The target is a bacterial EthD domain-containing protein: MITVSVIYPHRAGARFDFDYYLRQHMPMVQQLLGNALKGMRVDRGLSGAEPGSAPGYVAQALLLCESLEAFQQAFGPVASRIMGDIPNYTDIQPDIQFSEVALWDERQPGVSGWYANAQ

The starting binder is an antibody Fv (heavy chain H:, light chain L:, each numbered sequentially; target residues carry no prefix): VH: QVQLQQSGPRLVRPSQTLSLTCAISGDSRRNVMASWSWIRQSPSRGLEWLGRTFPGVNPYNEYAVSVKSRITVNPDTSRNQFTLQLNSVTPEDTALYYCARSPWGFGPSFRDYWGQGTLVTVSS VL: QSALTQPASVSGSPGQSITISCTGTSSDEEAYSAFTWYQQHPDKAPKVLLYYVGFRASGVSSRFSGSKSGNTASLTISGLQAEDQADYHCSSTNEDDELVFGGGTKLTVL

Predicted complex (target, then binder):
Amino acid sequence: MITVSVIYPHRAGARFDFDYYLRQHMPMVQQLLGNALKGMRVDRGLSGAEPGSAPGYVAQALLLCESLEAFQQAFGPVASRIMGDIPNYTDIQPDIQFSEVALWDERQPGVSGWYANAQ
Amino acid sequence: QVQLQQSGPRLVRPSQTLSLTCAISGDSRRNVMASWSWIRQSPSRGLEWLGRTFPGVNPYNEYAVSVKSRITVNPDTSRNQFTLQLNSVTPEDTALYYCARSPWGFGPSFRDYWGQGTLVTVSS
Amino acid sequence: QSALTQPASVSGSPGQSITISCTGTSSDEEAYSAFTWYQQHPDKAPKVLLYYVGFRASGVSSRFSGSKSGNTASLTISGLQAEDQADYHCSSTNEDDELVFGGGTKLTVL
Repeated sequence: MITVSVIYPHRAGARFDFDYYLRQHMPMVQQLLGNALKGMRVDRGLSGAEPGSAPGYVAQALLLCESLEAFQQAFGPVASRIMGDIPNYTDIQPDIQFSEVALWDERQPGVSGWYANAQ
Repeated sequence: QVQLQQSGPRLVRPSQTLSLTCAISGDSRRNVMASWSWIRQSPSRGLEWLGRTFPGVNPYNEYAVSVKSRITVNPDTSRNQFTLQLNSVTPEDTALYYCARSPWGFGPSFRDYWGQGTLVTVSS
Repeated sequence: QSALTQPASVSGSPGQSITISCTGTSSDEEAYSAFTWYQQHPDKAPKVLLYYVGFRASGVSSRFSGSKSGNTASLTISGLQAEDQADYHCSSTNEDDELVFGGGTKLTVL
């Protein structure tokens, strides 16, 4: 299992439209990636660890996939549609990272509040 | 850093198959999210995308409609290269041919890399 | 014939700003979703300047910026320099999910 992290760094004065991101962009991503996408999570940045500091990133999405190859085969054909939608919700250029899931420990397994899984 | 080195014939006769090879060096990352393309440029048609491959155990290819019946792009991961074959060429296929790591790769970490270009002339 | 229309040429003086347009022929705003801009100097391969409308490729100066309104993308070069003299191409994905290029724009400095 791997995760794709899509990180939007905090920048003073930058625009990030969470309503569009959650209601338009991420559902489109789920539809276009189909069964390659095993899970999605979106985090909204609260703050950094230093009191009163801005968050390091304003938003982060984590996409769960079985392998980099599975993700590449699903994402490649639709990359322009997914990435081309970014200006509709932000002027922040995302940082993207691929990671291997090294540990998965659910203290409350089966609890789901994530809307994208209802599609 | 990635470097693309092209090879192949510069003169091809009409009705024959144009074959070009693009060798990839400098990037050994198994996790590179990239697609690899063939693009040509001529004075009459400008830049024209021909096709691309998404390499892997089961490679996936896409081809431009205008050449789909005549083109094959083959990855060869064991030799870190990919090839173009364009069948049944005519003088209209005369162009400067480039291989490239496509900007359709994932994000800015895949800045584009282009081969040096191969001018292919199709004539008898 | 090109599905993306660019002016054949533009010119400007050093230090000025210039804008190059790239317009798709479809009236549907969603027909063209990802615009990429390339710079090409004589006898060299193109190189990406901007991708996905306004994201700068690695190592590209902030003097290059991009925007989109409907099916029209714009490349703006501020603080024009002599080395900016080149051909500029745009590309996008059309309504059939095919990559298409504009005809190119020759930028002359001075």

All structures here are computed, and every binding effect is a prediction rather than a measurement.

The first variant is H:N31S+H:M33L+H:F106R. In the starting design, the initial reference, H:N31 makes no stable contact, H:M33 in CDR-H1 rests against F71, Q72 and F98, and H:F106 in CDR-H3 covers F71, F75, I96 and F98. With these edits, binding is expected to fall sharply. No reliable pose emerges. A charge entering a hydrophobic patch is a plausible cause, but the arginine is not tested alone.

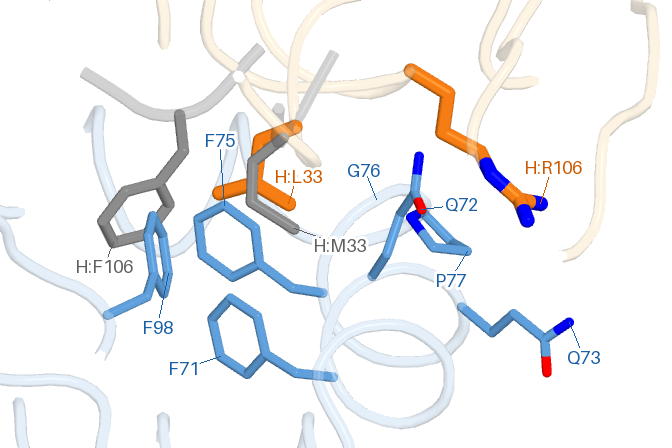
H:M33L and H:F106R near F71, Q72, F75 and F98, with old side chains gray, new ones orange and target residues blue. In every panel, a dashed line is a polar contact in that particular model; the text follows the consensus of the predictions, so the two can differ.

L:S33Y replaces a CDR-L1 serine that only grazes S80, R81 and G84. Predicted target engagement improves. The tyrosine lies against S80 and R81 and hydrogen-bonds to R81, apparently spanning a gap that serine is too short to fill. This variant becomes the reference.

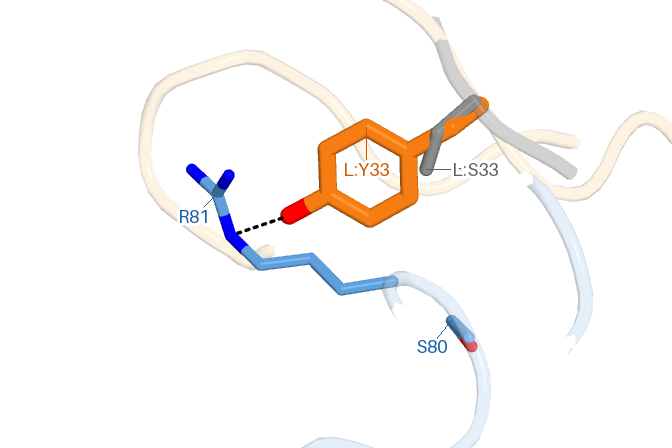
L:S33Y beside S80 and R81.

L:Y33V exchanges that ring, with its contacts to S80 and R81, for a short branched side chain. When modeled, the complex is greatly destabilized. Valine meets G84 instead, and although H:F54 gains contact with Q72, the salt bridge from L:D97 to R81 disappears. A poorer hold on R81 is the likely cost.

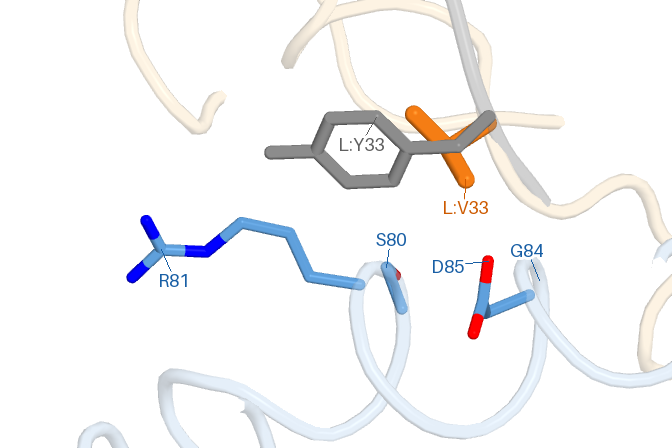
L:Y33V with S80, R81, G84 and D85.

L:T93N alters a CDR-L3 threonine that sits against S80 and hydrogen-bonds to it. Binding is expected to drop far below that of the reference. The binder cannot be placed with confidence. Asparagine also forms hydrogen bonds, so the site may depend on threonine's particular shape and reach.

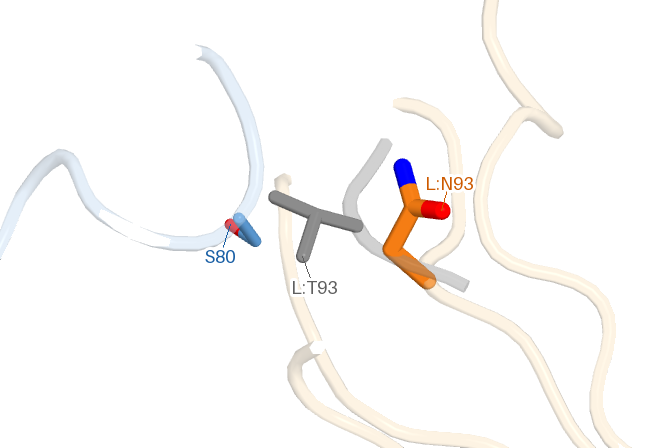
L:T93N next to S80.

L:Y33I again replaces the tyrosine lying on S80 and R81. The predicted effect is reduced engagement. Isoleucine touches R81 and G84, and L:E30 forms a salt bridge with R81. Retaining contact with the arginine may explain why it fares better than valine, though neither can supply tyrosine's hydrogen bond.

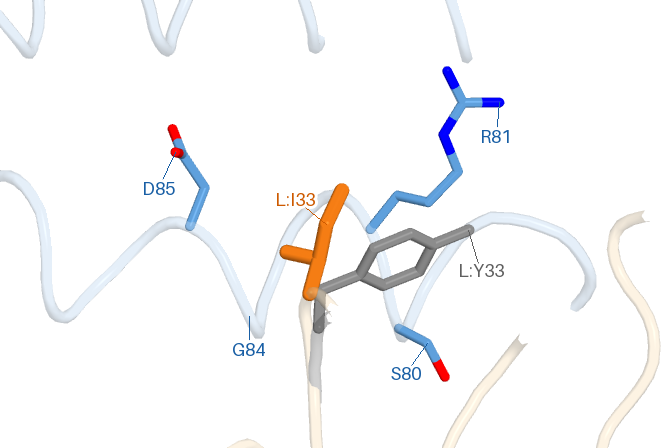
L:Y33I with S80, R81, G84 and D85.

L:Y52L changes a CDR-L2 residue resting on M83. The modeled complex is about as stable as before. Leucine keeps the M83 contact, suggesting that a ring is dispensable here. Elsewhere, gains and losses seem to cancel: P94 acquires packing from H:F106 and a backbone hydrogen bond with H:G107, while H:F106 leaves F75 and the hydrogen bonds from H:V57 to E69 and L:Y33 to R81 lapse. The edit is not kept.

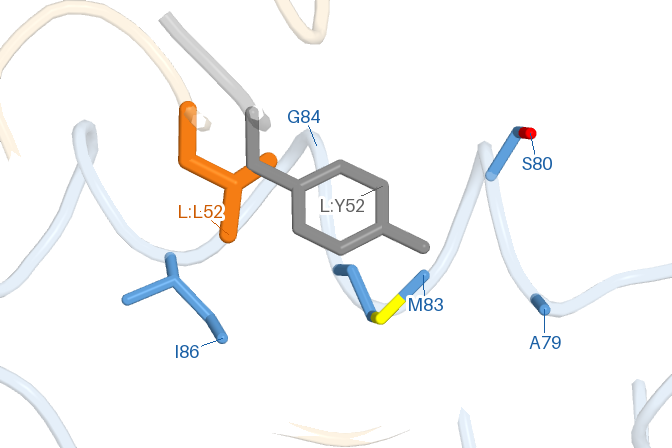
L:Y52L near S80, M83, G84 and I86.

H:W104L+H:G105V+L:A34N spans both chains. In CDR-H3, H:W104 lies across Q72, F75 and G76 and H:G105 brushes M83, while L:A34 in CDR-L1 abuts S80. Binding is expected to decrease. The valine reaches F75 and I96, but the leucine loses G76 and the asparagine scarcely meets S80. CDR-L2 gains contacts with G84 and Q93, whereas H:F54, H:Y60 and H:F106 release G76, P77 and F75, respectively. Looser packing along this stretch may be responsible, though no single edit can be blamed.

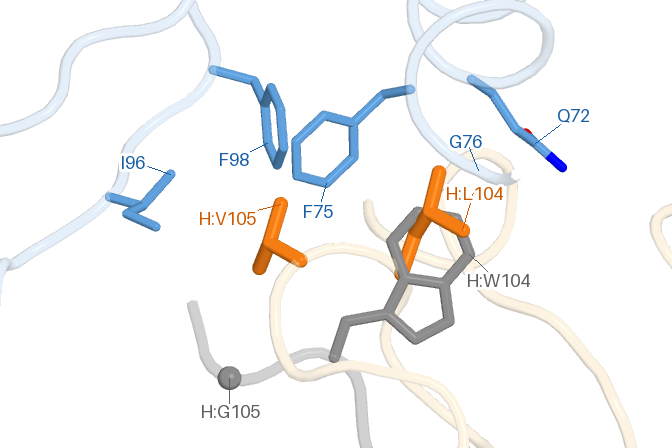
H:W104L and H:G105V near Q72, F75, G76 and I96, with the old binder superimposed on the new pose.

H:G105K puts lysine in place of the glycine that skims M83. Computed engagement is weaker than in the reference. Lysine finds no lasting partner, probably because the nearby nonpolar surface offers nothing to its charge.

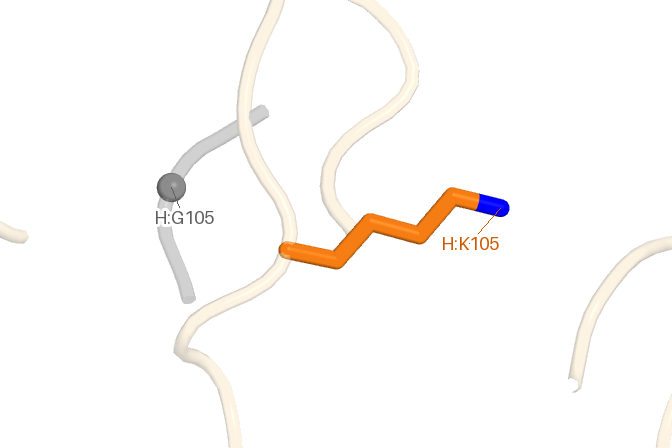
H:G105K, with the old binder superimposed on the new pose.

H:A34V enlarges a CDR-H1 alanine that has no persistent target contact in the reference. In the model, the complex is strongly destabilized. No dependable pose results, and the contacts do not explain why. Valine might crowd the antibody's own loop.

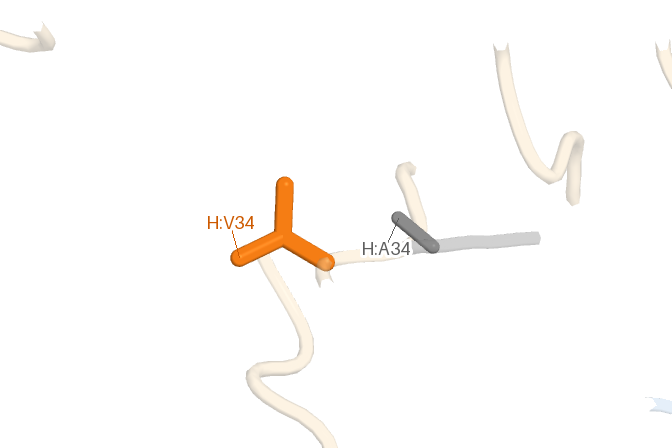
H:A34V, with no target residue near enough to show.

H:F54R replaces a CDR-H2 phenylalanine lying over G76. Binding is expected to decline steeply. The pose becomes uncertain. Glycine leaves the helix backbone exposed, a surface that probably suits a nonpolar ring better than a flexible, charged chain.

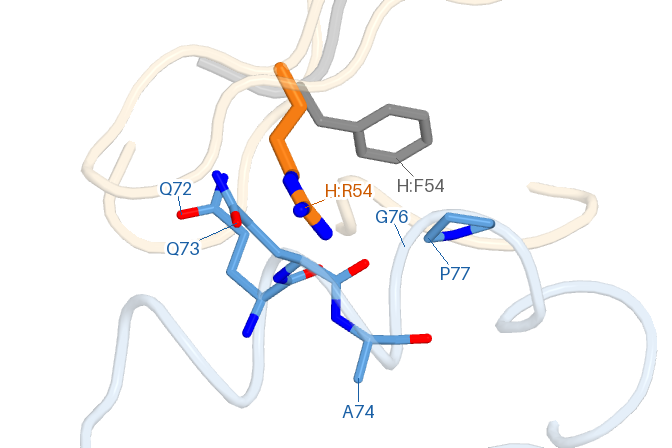
H:F54R near Q72, G76 and P77, with the variant overlaid on the reference pose.

L:F55N changes the CDR-L2 ring that contacts I86, I92 and Q93. Predicted engagement is much reduced. No convincing arrangement of the complex is found. Asparagine is presumably too small and polar to cover the isoleucines.

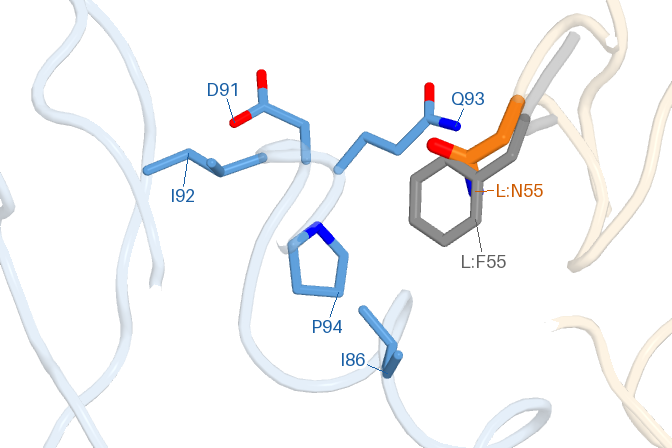
L:F55N near I86, I92 and Q93, with the variant overlaid on the reference pose.

H:R30S+H:M33L+L:Y33T replaces a CDR-H1 arginine with no regular partner, the methionine on F71, Q72 and F98, and the tyrosine on S80 and R81. The modeled complex loses stability. Serine stays out of contact, leucine shifts to L68, and threonine only skims S80 and G84, though H:W104 picks up F71. Losing the tyrosine probably contributes, as it does in the single edits, but the effects cannot be separated.

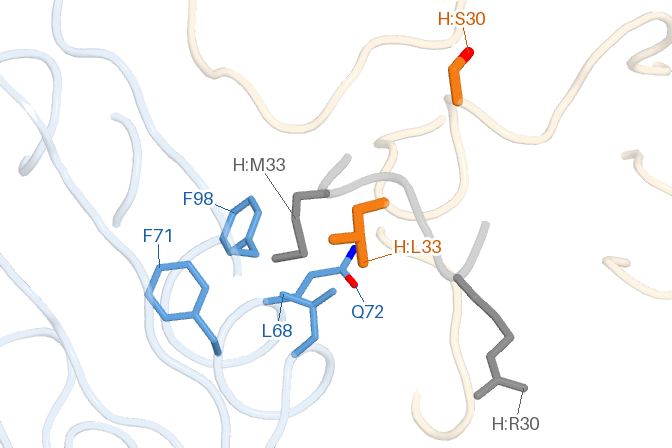
H:M33L and H:R30S, shown with L68, F71, Q72 and F98.

L:D97G removes the CDR-L3 carboxylate that pairs with R81. Binding is expected to weaken. Glycine makes no stable contact, and L:Y33 also loses its hydrogen bond to R81. The salt bridge may therefore help position the arginine for the tyrosine.

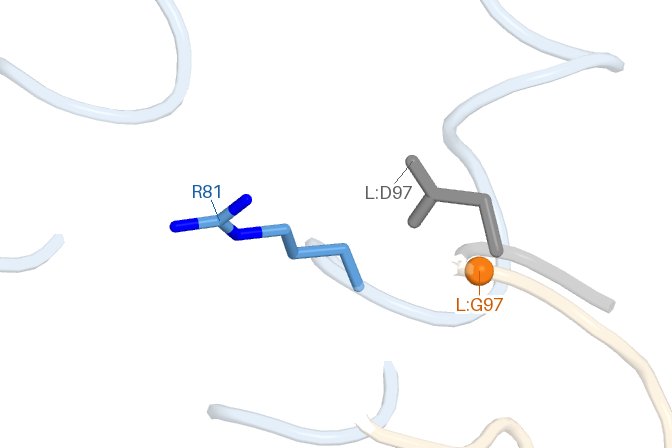
L:D97G beside R81.

H:G56H adds a side chain to a CDR-H2 glycine in marginal contact with E69. The computed effect is a large loss of engagement. No trustworthy pose remains. So slight a contact hardly accounts for this, and the loop may need glycine's small size or backbone freedom.

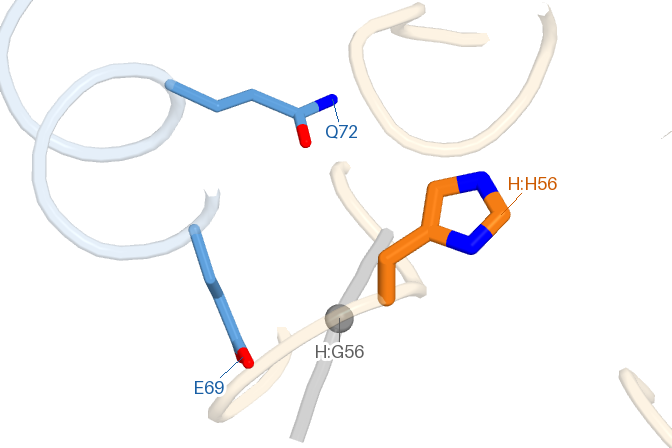
H:G56H near E69 and Q72, with the variant overlaid on the reference pose.

H:F54K+L:T93P+L:E95D alters the ring on G76, the threonine bonded to S80 and a CDR-L3 glutamate at the fringe of R81. When modeled, the complex is severely destabilized. The binder's placement is unresolved. Lysine brings charge to G76 and proline removes a hydroxyl, both at positions already sensitive to single edits, so either could be enough.

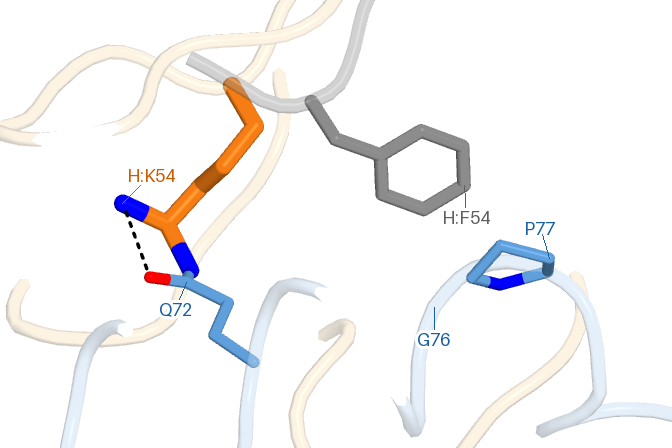
H:F54K with Q72, G76 and P77.

H:M33F+H:N58E+H:G105L changes the methionine on F71, Q72 and F98, a CDR-H2 asparagine with a backbone hydrogen bond to Q73, and the glycine beside M83. Binding is expected to increase over the reference. Phenylalanine keeps methionine's partners and adds L68, glutamate preserves the backbone bond, and leucine settles among F75, M83, I96 and F98. H:P55 gains a backbone hydrogen bond to Q72, H:V57 switches its own from E69 to Q73, and H:F106 gives up F75 while gaining Q93. Fuller coverage of the hydrophobic patch is the likely benefit, although no edit is tested separately. All three are kept.

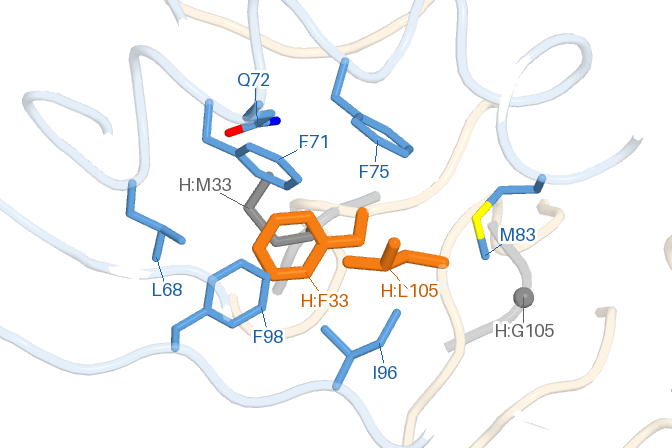
H:M33F and H:G105L with L68, F71, F75, M83, I96 and F98.

The best design is thus H:M33F+H:N58E+H:G105L+L:S33Y, predicted to bind far better than the start, with moderate confidence in its interface: VH: QVQLQQSGPRLVRPSQTLSLTCAISGDSRRNVFASWSWIRQSPSRGLEWLGRTFPGVEPYNEYAVSVKSRITVNPDTSRNQFTLQLNSVTPEDTALYYCARSPWLFGPSFRDYWGQGTLVTVSS VL: QSALTQPASVSGSPGQSITISCTGTSSDEEAYYAFTWYQQHPDKAPKVLLYYVGFRASGVSSRFSGSKSGNTASLTISGLQAEDQADYHCSSTNEDDELVFGGGTKLTVL

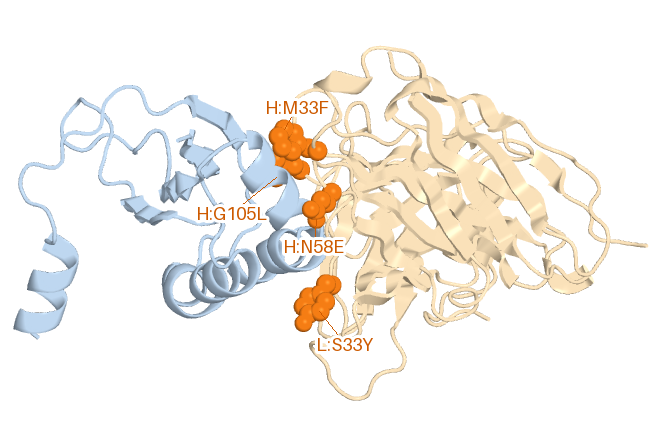
The final complex, with the target pale blue, the binder pale orange and side chains that differ from the start as orange spheres.

The predictions favor a binder that covers the target's hydrophobic patch of L68, F71, F75, M83, I96 and F98 with large nonpolar side chains, here H:F33, H:W104, H:L105 and H:F106. They also favor rings on either flank, H:F54 over G76 and P77 and L:F55 against I86 and I92, whereas L:Y52 can give way to leucine. Backbone hydrogen bonds link the heavy-chain loops to Q72 and Q73.

Around S80 and R81, the preference is for well-fitted polar groups: L:T93, the acidic L:D97 and L:Y33. Of these, only the salt bridge remains a clear contact in the final model, so support for the threonine and tyrosine comes from the earlier variants. The predictions argue against positive charge at H:F54 or facing the hydrophobic patch, smaller replacements for L:Y33 or L:F55, and added bulk at H:A34 or H:G56, where small residues seem to matter despite little contact with the target.